A tryptophan on a helix of the target, a bacterial DUF3892 domain-containing protein, is the landmark of this site, with a lysine one turn away and a beta strand nearby. The binder is a nanobody, numbered sequentially here rather than by an antibody scheme. All structures are predicted, and every binding outcome is computed from them, not measured.

Target: MTEIEITGIRKDNGNHENPFEAISHYRWVQHGTDNGGISPRLKVVGWLDDGVKAYVERVRPRAYCYVNTSRNGTRFLQTEADATEQNNLLKLPEV

Starting nanobody: QVQLVESGGGSVQAGGSLRLSCAASGRTSSIGDMAWFRQAPGKERENVAVIGRDGDGLYYAESVKGRFTISRDNAKNTVYLQMNSLKPEDTAVYYCAARRPGSTRFPTESAFDYWGQGTQVTVSS

Backbone model:
């Protein structure tokens, strides 16, 4: 089973009502390995659609992500609602 | 239908550099992402780097990050792997791979449809 940690975000230059739509890429590391990359949002969304688990762990315990959809139909990752704000994707370093 | 042919492999001392090339031919409109994988003796084939048609979708194995660079020349239908600061641990057969445009699968070995025959890279200490 593939599990990845989201460790950074890259934002586009667009104006967005939903700040999660501004994220064009996620930086990630595959859990249990040193492998990773910076990948476009829709590729990473597709990975979660195929069963990849993604989490943020700026602080313990880790917060798992789900795919959410904006009212514009844009799909993006978001950490679960009961996660600490410290593990919000928008708090990650920009890359 | 799609043929991938690697070149540029060989023997080099640790600290050296090599540049691998992979030329695609045939129905190249069927090629989206391209990648390099490698397989060392006794180990499973591992993904080294991935590049999208437009330069997106980049992936690097952490063991090669900062030392290897994947690049692509779409006019020549060729992908390259520039390997710097080579280590004995980089010794492996290197395989070029490709998959159809629009794939959103995690880039494991099974996510790639077309494969080259491989080129040997040997790094001596």
């Amino acid at each position: 089973m593939t599990e990845i940690e989201i460790t950074g975000i890259r934002k586009d230059n667009g104006n967005h009502e939903n700040p999660f739509e501004a994220i064009s890429h996620y930086r990630w590391v595959q859990h249990g390995t040193d492998n990773g990359g910076i990948s476009p949002r829709l590729k990473v969304v597709g990975w979660l659609d195929d069963g990849v688990k993604a989490y943020v762990e700026r602080v313990r315990p880790r917060a798992y992500c789900y795919v959410n959809t904006s009212r514009n139909g844009t799909r993006f990752l978001q950490t679960e609602a009961d996660a600490t704000e410290q593990n919000n994707l928008l708090k990650l370093p920009e890359v | 239908q799609v043929q991938l042919v690697e070149s540029g492999g060989g023997s080099v001392q640790a600290g050296g550099s090599l540049r691998l090339s992979c030329a695609a031919s045939g129905r190249t409109s069927s090629i989206g992402d391209m990648a390099w994988f490698r397989q060392a003796p006794g180990k499973e084939r591992e993904n080294v780097a991935v590049i999208g048609r437009d330069g997106d979708g980049l992936y690097y194995a952490e063991s090669v990050k900062g030392r290897f660079t994947i690049s692509r020349d779409n006019a020549k239908n060729t992908v390259y792997l520039q390997m710097n600061s080579l280590k004995p641990e980089d010794t492996a057969v290197y395989y070029c791979a490709a998959r159809r445009p629009g794939s959103t699968r995690f880039p494991t070995e099974s996510a790639f449809d077309y494969w080259g025959q491989g080129t040997q890279v040997t790094v001596s200490s």

In the starting model, the binder's CDR3 sets F106 and P107 against that tryptophan, target W47. Y59 of CDR2 lies on target W28 and G36, while D33 of CDR1 pairs with target K43. Every mutation is in the binder, and each mutant is compared with the working design, meaning the best so far.

## Position 59

Y to E at position 59: predicted binding goes down. The tyrosine rests on target W28 and G36, whereas the mutant has no reliable pose. A charged carboxylate is probably a poor substitute for a ring against tryptophan.

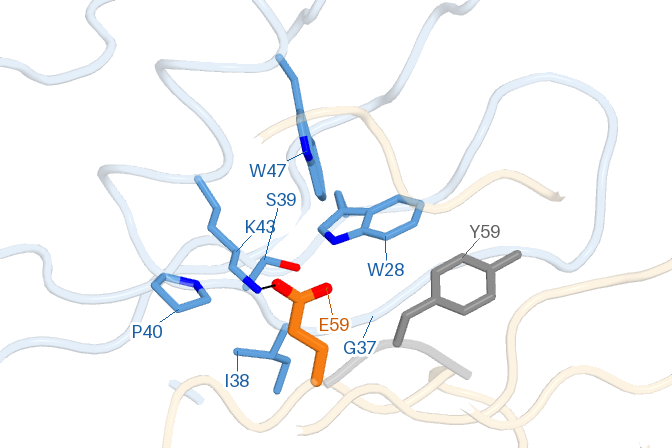
Y to E at position 59 near target W28, I38 and W47, with the old side chain gray, the new one orange and target residues blue. Here and below, any dashes link polar atoms that lie close in one sampled model; the discussion ignores those that don't recur across predictions.

## Position 106

With F to R at position 106, the complex is predicted to form less readily. The phenylalanine occupies a largely nonpolar pocket of target T2, I4, W28, Q30, W47 and V52. The mutant cannot be placed confidently, plausibly because burying a charge there is costly.

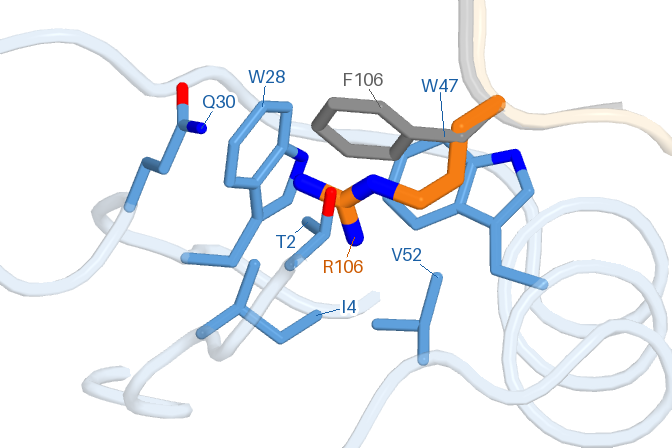
F to R at position 106, overlaid on the earlier pose among target I4, W28, W47 and V52.

## Positions 57 and 59

G to R at position 57 plus Y to R at position 59 flags a possible loss of predicted affinity. The glycine only grazes target I38 and P40, while the tyrosine lies on W28. The new pose is uncertain, and the two arginines' effects cannot be separated.

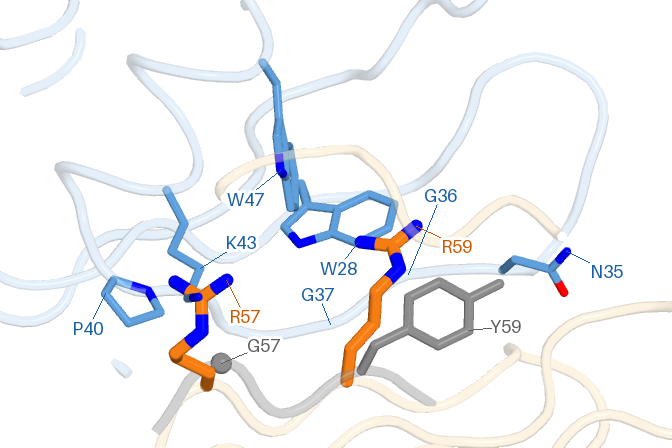
G to R at position 57 and Y to R at position 59, overlaid on the earlier pose near target W28, G36 and P40.

## Positions 104 and 106

If the binder takes T to D at position 104 and F to N at position 106, it is expected to bind less strongly. The threonine leans on target G46 and the phenylalanine fills the pocket. No dependable pose emerges, and either polar replacement could be spoiling that packing.

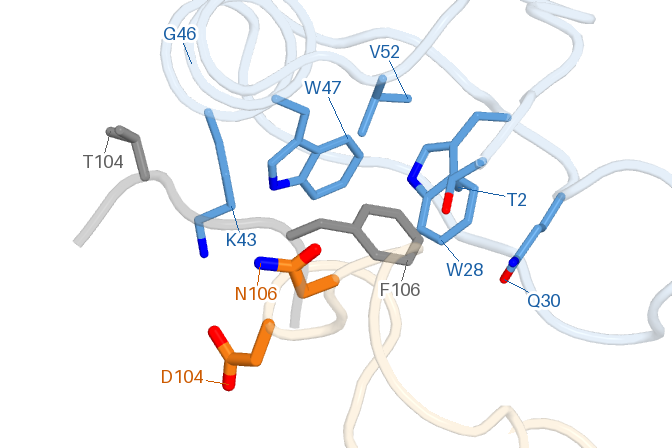
T to D at position 104 and F to N at position 106, with target W28, G46 and W47.

## Proline at 106

F to P at position 106 makes predicted binding weaker and leaves the pose unresolved. Proline likely cannot reach across target W28 and W47 as the phenyl ring does, and it also constrains the backbone.

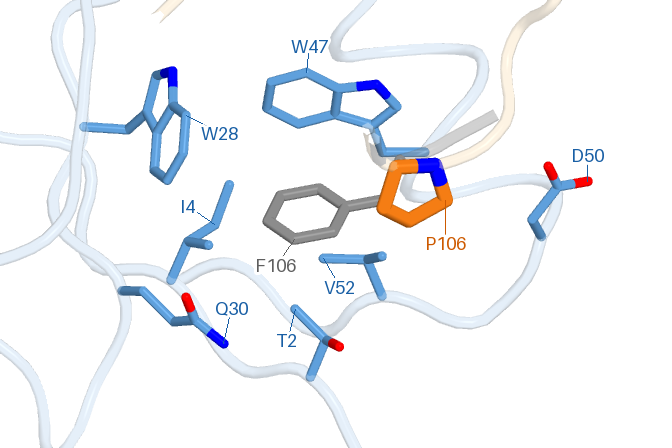
F to P at position 106, overlaid on the earlier pose beside target W28, W47 and V52.

## Position 58

L to T at position 58: computed binding drops. The leucine only brushes target I38 and S39, and the mutant has no trustworthy placement, so the contacts do not explain this result.

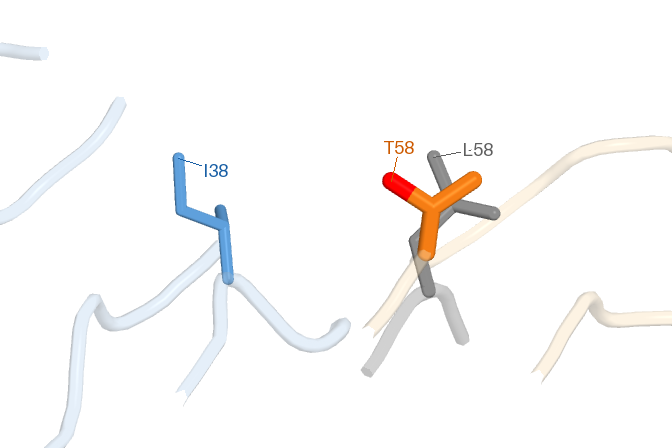
L to T at position 58, beside target I38.

## Position 57

With G to V at position 57, the modelled complex forms less readily. The glycine sits lightly against target I38 and P40, and the valine's placement is uncertain. A branched, nonpolar side chain may suit this part of CDR2 poorly.

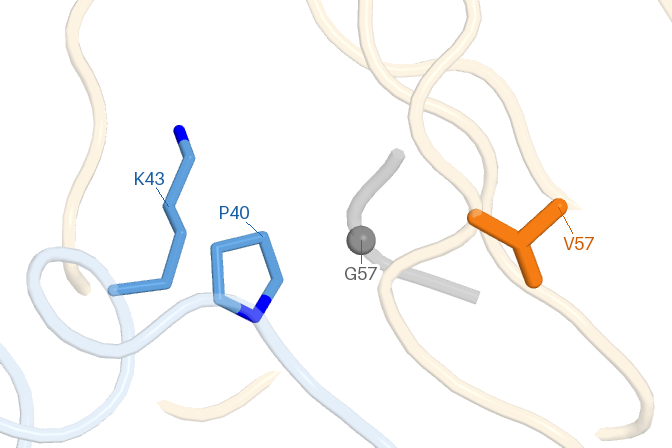
G to V at position 57, with target P40 and K43.

## Leucine at 106

F to L at position 106 comes up as a possible loss of computed affinity, with no convincing pose. Leucine is still hydrophobic, which suggests that the pocket around target W28 and W47 also wants the size or flat face of a ring.

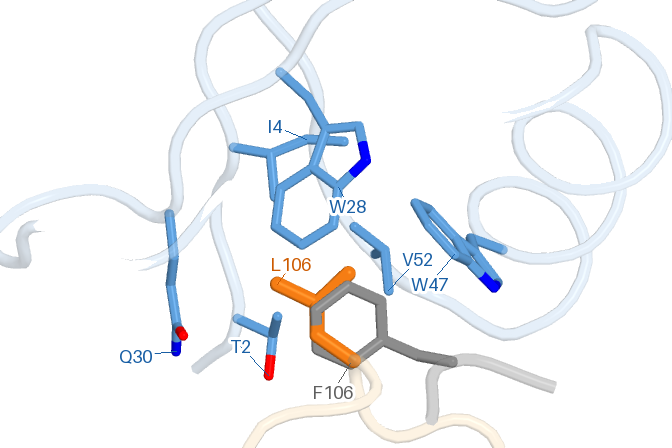
F to L at position 106, among target I4, W28, W47 and V52.

## Position 105

Given R to H at position 105, the binder is predicted to hold the target less strongly. The arginine has a backbone hydrogen bond with target W47. The mutant's pose is too uncertain to tell whether that bond survives.

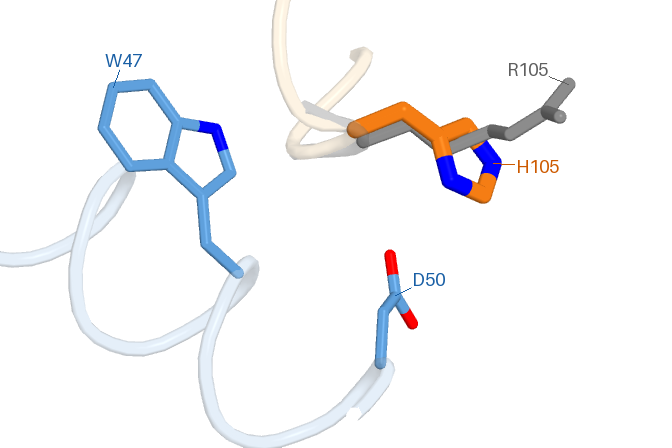
R to H at position 105, near target W47 and D50.

## Position 33

D to L at position 33 weakens predicted binding. The aspartate forms a salt bridge with target K43, which leucine cannot do. That is the likely cause, although the mutant gives no firm pose to inspect.

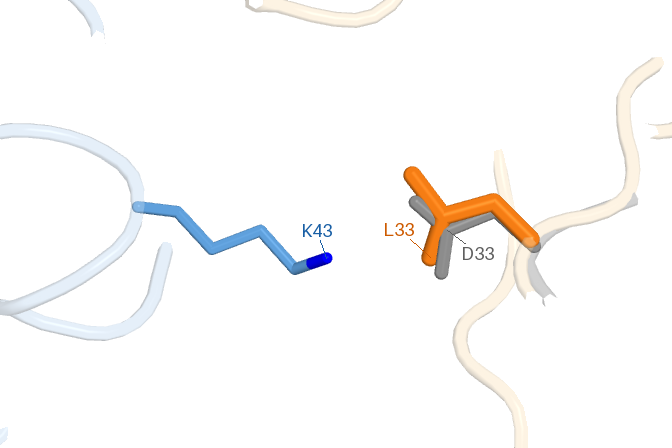
D to L at position 33, overlaid on the earlier pose beside target K43.

## Positions 106 and 109

F to P at position 106 with E to P at position 109: predicted binding falls, and the pose is unsettled. The ring in the target's pocket is gone, while the glutamate has no steady contact to lose. Proline at 106 is already unfavorable alone, so this says little about 109.

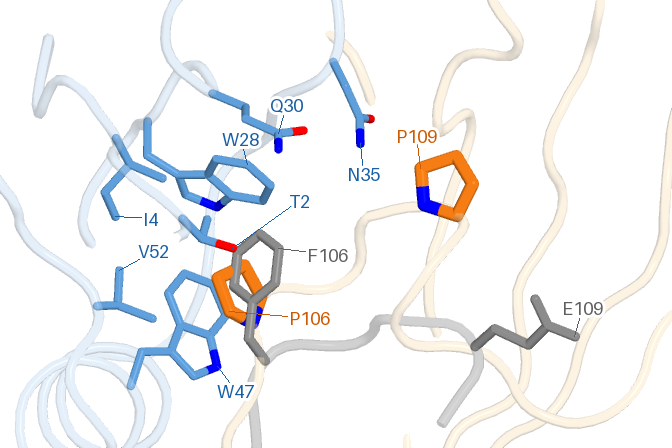
F to P at position 106 and E to P at position 109, with target W28, N35 and W47.

## Asparagine at 57

With G to N at position 57, the complex is predicted to form more readily. The asparagine itself only skims target I38, and the glycine's light touch on P40 disappears. Around it, binder D56 gains a hydrogen bond to target H25, binder L58 settles against target S39, and binder Y59 hydrogen-bonds to target N35.

Packing is lost between binder Y59 and target G36, and between binder F106 and target V52. The benefit looks indirect, perhaps a reseating of CDR2 that valine does not support. This mutant replaces the starting sequence as the working design.

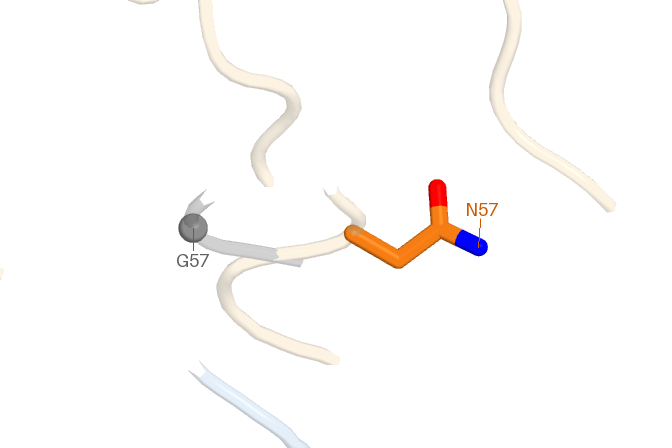
G to N at position 57, with the old binder overlaid on the new pose and no target residue close enough to draw.

## Position 99

R to L at position 99 flags a possible gain in predicted affinity. This CDR3 arginine puts a positive charge near target K43, whereas leucine makes no lasting target contact, so relief of repulsion is the likely explanation. Binder F106 regains target V52, while binder D56 loses its bond to target H25. The working design now carries N57 and L99.

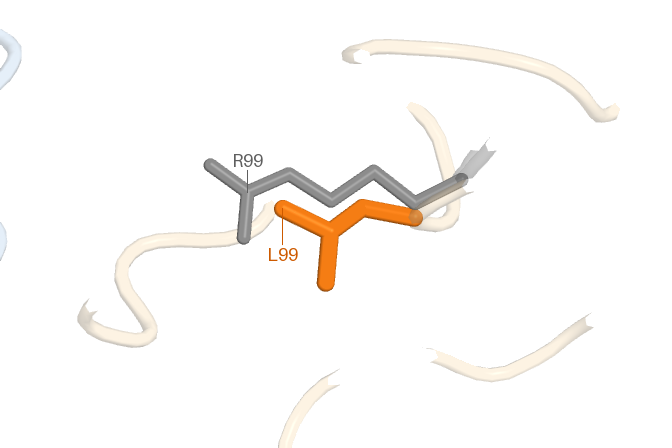
R to L at position 99, with no target residue close enough to draw.

## Positions 58 and 105

If the binder takes L to F at position 58 and R to K at position 105, it is expected to bind more strongly. The leucine lies against target S39 and P40, with a backbone hydrogen bond to S39. The phenylalanine instead bonds backbone to backbone with target I38, as paired strands do. Binder N57 now nestles against target S39 and P40 and hydrogen-bonds to S39.

Position 105 only grazes target W47 and D50, both before and after. The contact changes point toward CDR2, but neither mutation is tested alone. Both join the working design.

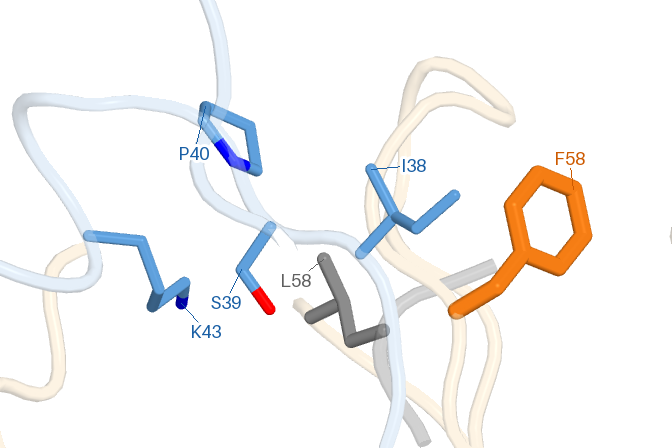
L to F at position 58, with target I38, S39, P40 and K43.

## Glutamine at 57

N to Q at position 57 makes predicted binding much weaker. The asparagine hydrogen-bonds to target S39 and fits against S39, P40 and K43, whereas glutamine merely brushes S39, K43 and W47. The amide is the same, so the extra methylene probably carries it out of a snug fit. N57 stays.

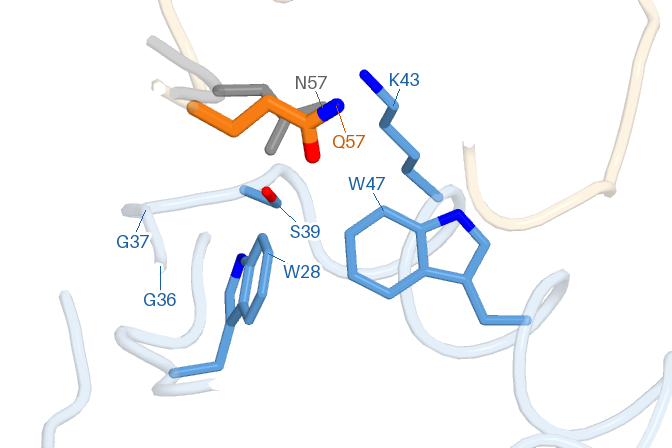
N to Q at position 57, with the old binder overlaid on the new pose near target S39, K43 and W47.

## Positions 59 and 106

Y to F at position 59 with F to Y at position 106: predicted binding goes down sharply. F59 keeps the tyrosine's packing against target W28, N35 and G36. Y106 stays in the pocket but loses target Q30, and binder S103 gains a backbone hydrogen bond to target K43.

These modest changes hardly explain so large a drop. Burying a hydroxyl at 106, removing one at 59, or both could be responsible. The working design is unchanged.

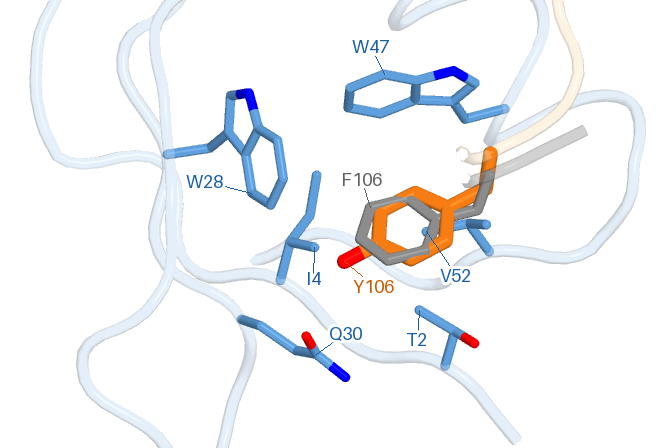
F to Y at position 106, among target W28, Q30, W47 and V52.

## Glutamine at 59, tyrosine at 106

With Y to Q at position 59 and F to Y at position 106, the modelled complex forms far less readily, and the pose shifts. Q59 keeps target W28 and N35 but loses G36. Y106 retains target T2, W47 and V52 and adds a backbone hydrogen bond to D50, but leaves I4, W28 and Q30.

CDR2 appears to slide along the target strand. Binder F58 switches its backbone partner from target I38 to G36, binder Y60 gains a backbone hydrogen bond to target N35, and binder N57 loses its packing against target S39 and P40. Neither mutation can be blamed alone, and neither is kept.

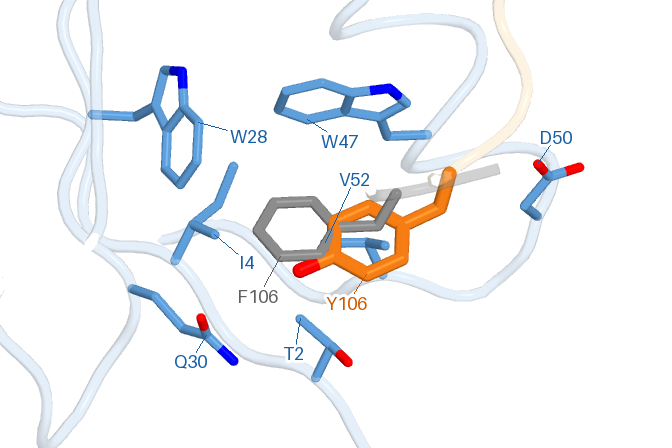
F to Y at position 106, with target T2, W28, W47, D50 and V52.

## The resulting design

The best design combines G to N at position 57, L to F at position 58, R to L at position 99 and R to K at position 105. It is predicted to bind far better than the start, with moderate confidence in the modelled interface.

Final nanobody: QVQLVESGGGSVQAGGSLRLSCAASGRTSSIGDMAWFRQAPGKERENVAVIGRDGDNFYYAESVKGRFTISRDNAKNTVYLQMNSLKPEDTAVYYCAALRPGSTKFPTESAFDYWGQGTQVTVSS

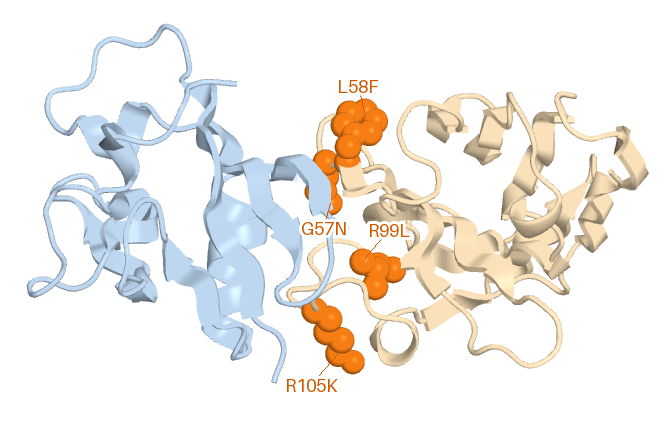
The whole final complex, with the target pale blue, the binder pale orange and side chains that differ from the start as orange spheres.

The predictions favor phenylalanine at binder position 106, in the pocket lined by target W28 and W47, with binder T104 and P107 resting on the helix. Arginine, proline and leucine at 106 each fare worse, as do the double mutants carrying asparagine or tyrosine there.

Along the target strand, they favor a short polar asparagine at binder position 57, rather than valine or glutamine, and tyrosine at 59. Binder F58 and Y60 pair their backbones with target I38 and G36, and framework E62 extends the contact to target D34 and N35. F58 is supported only together with lysine at 105, a position where histidine fares worse than arginine.

Near target K43, the predictions favor keeping the binder's acidic D33 and avoiding a positive charge at position 99, where neutral leucine does better.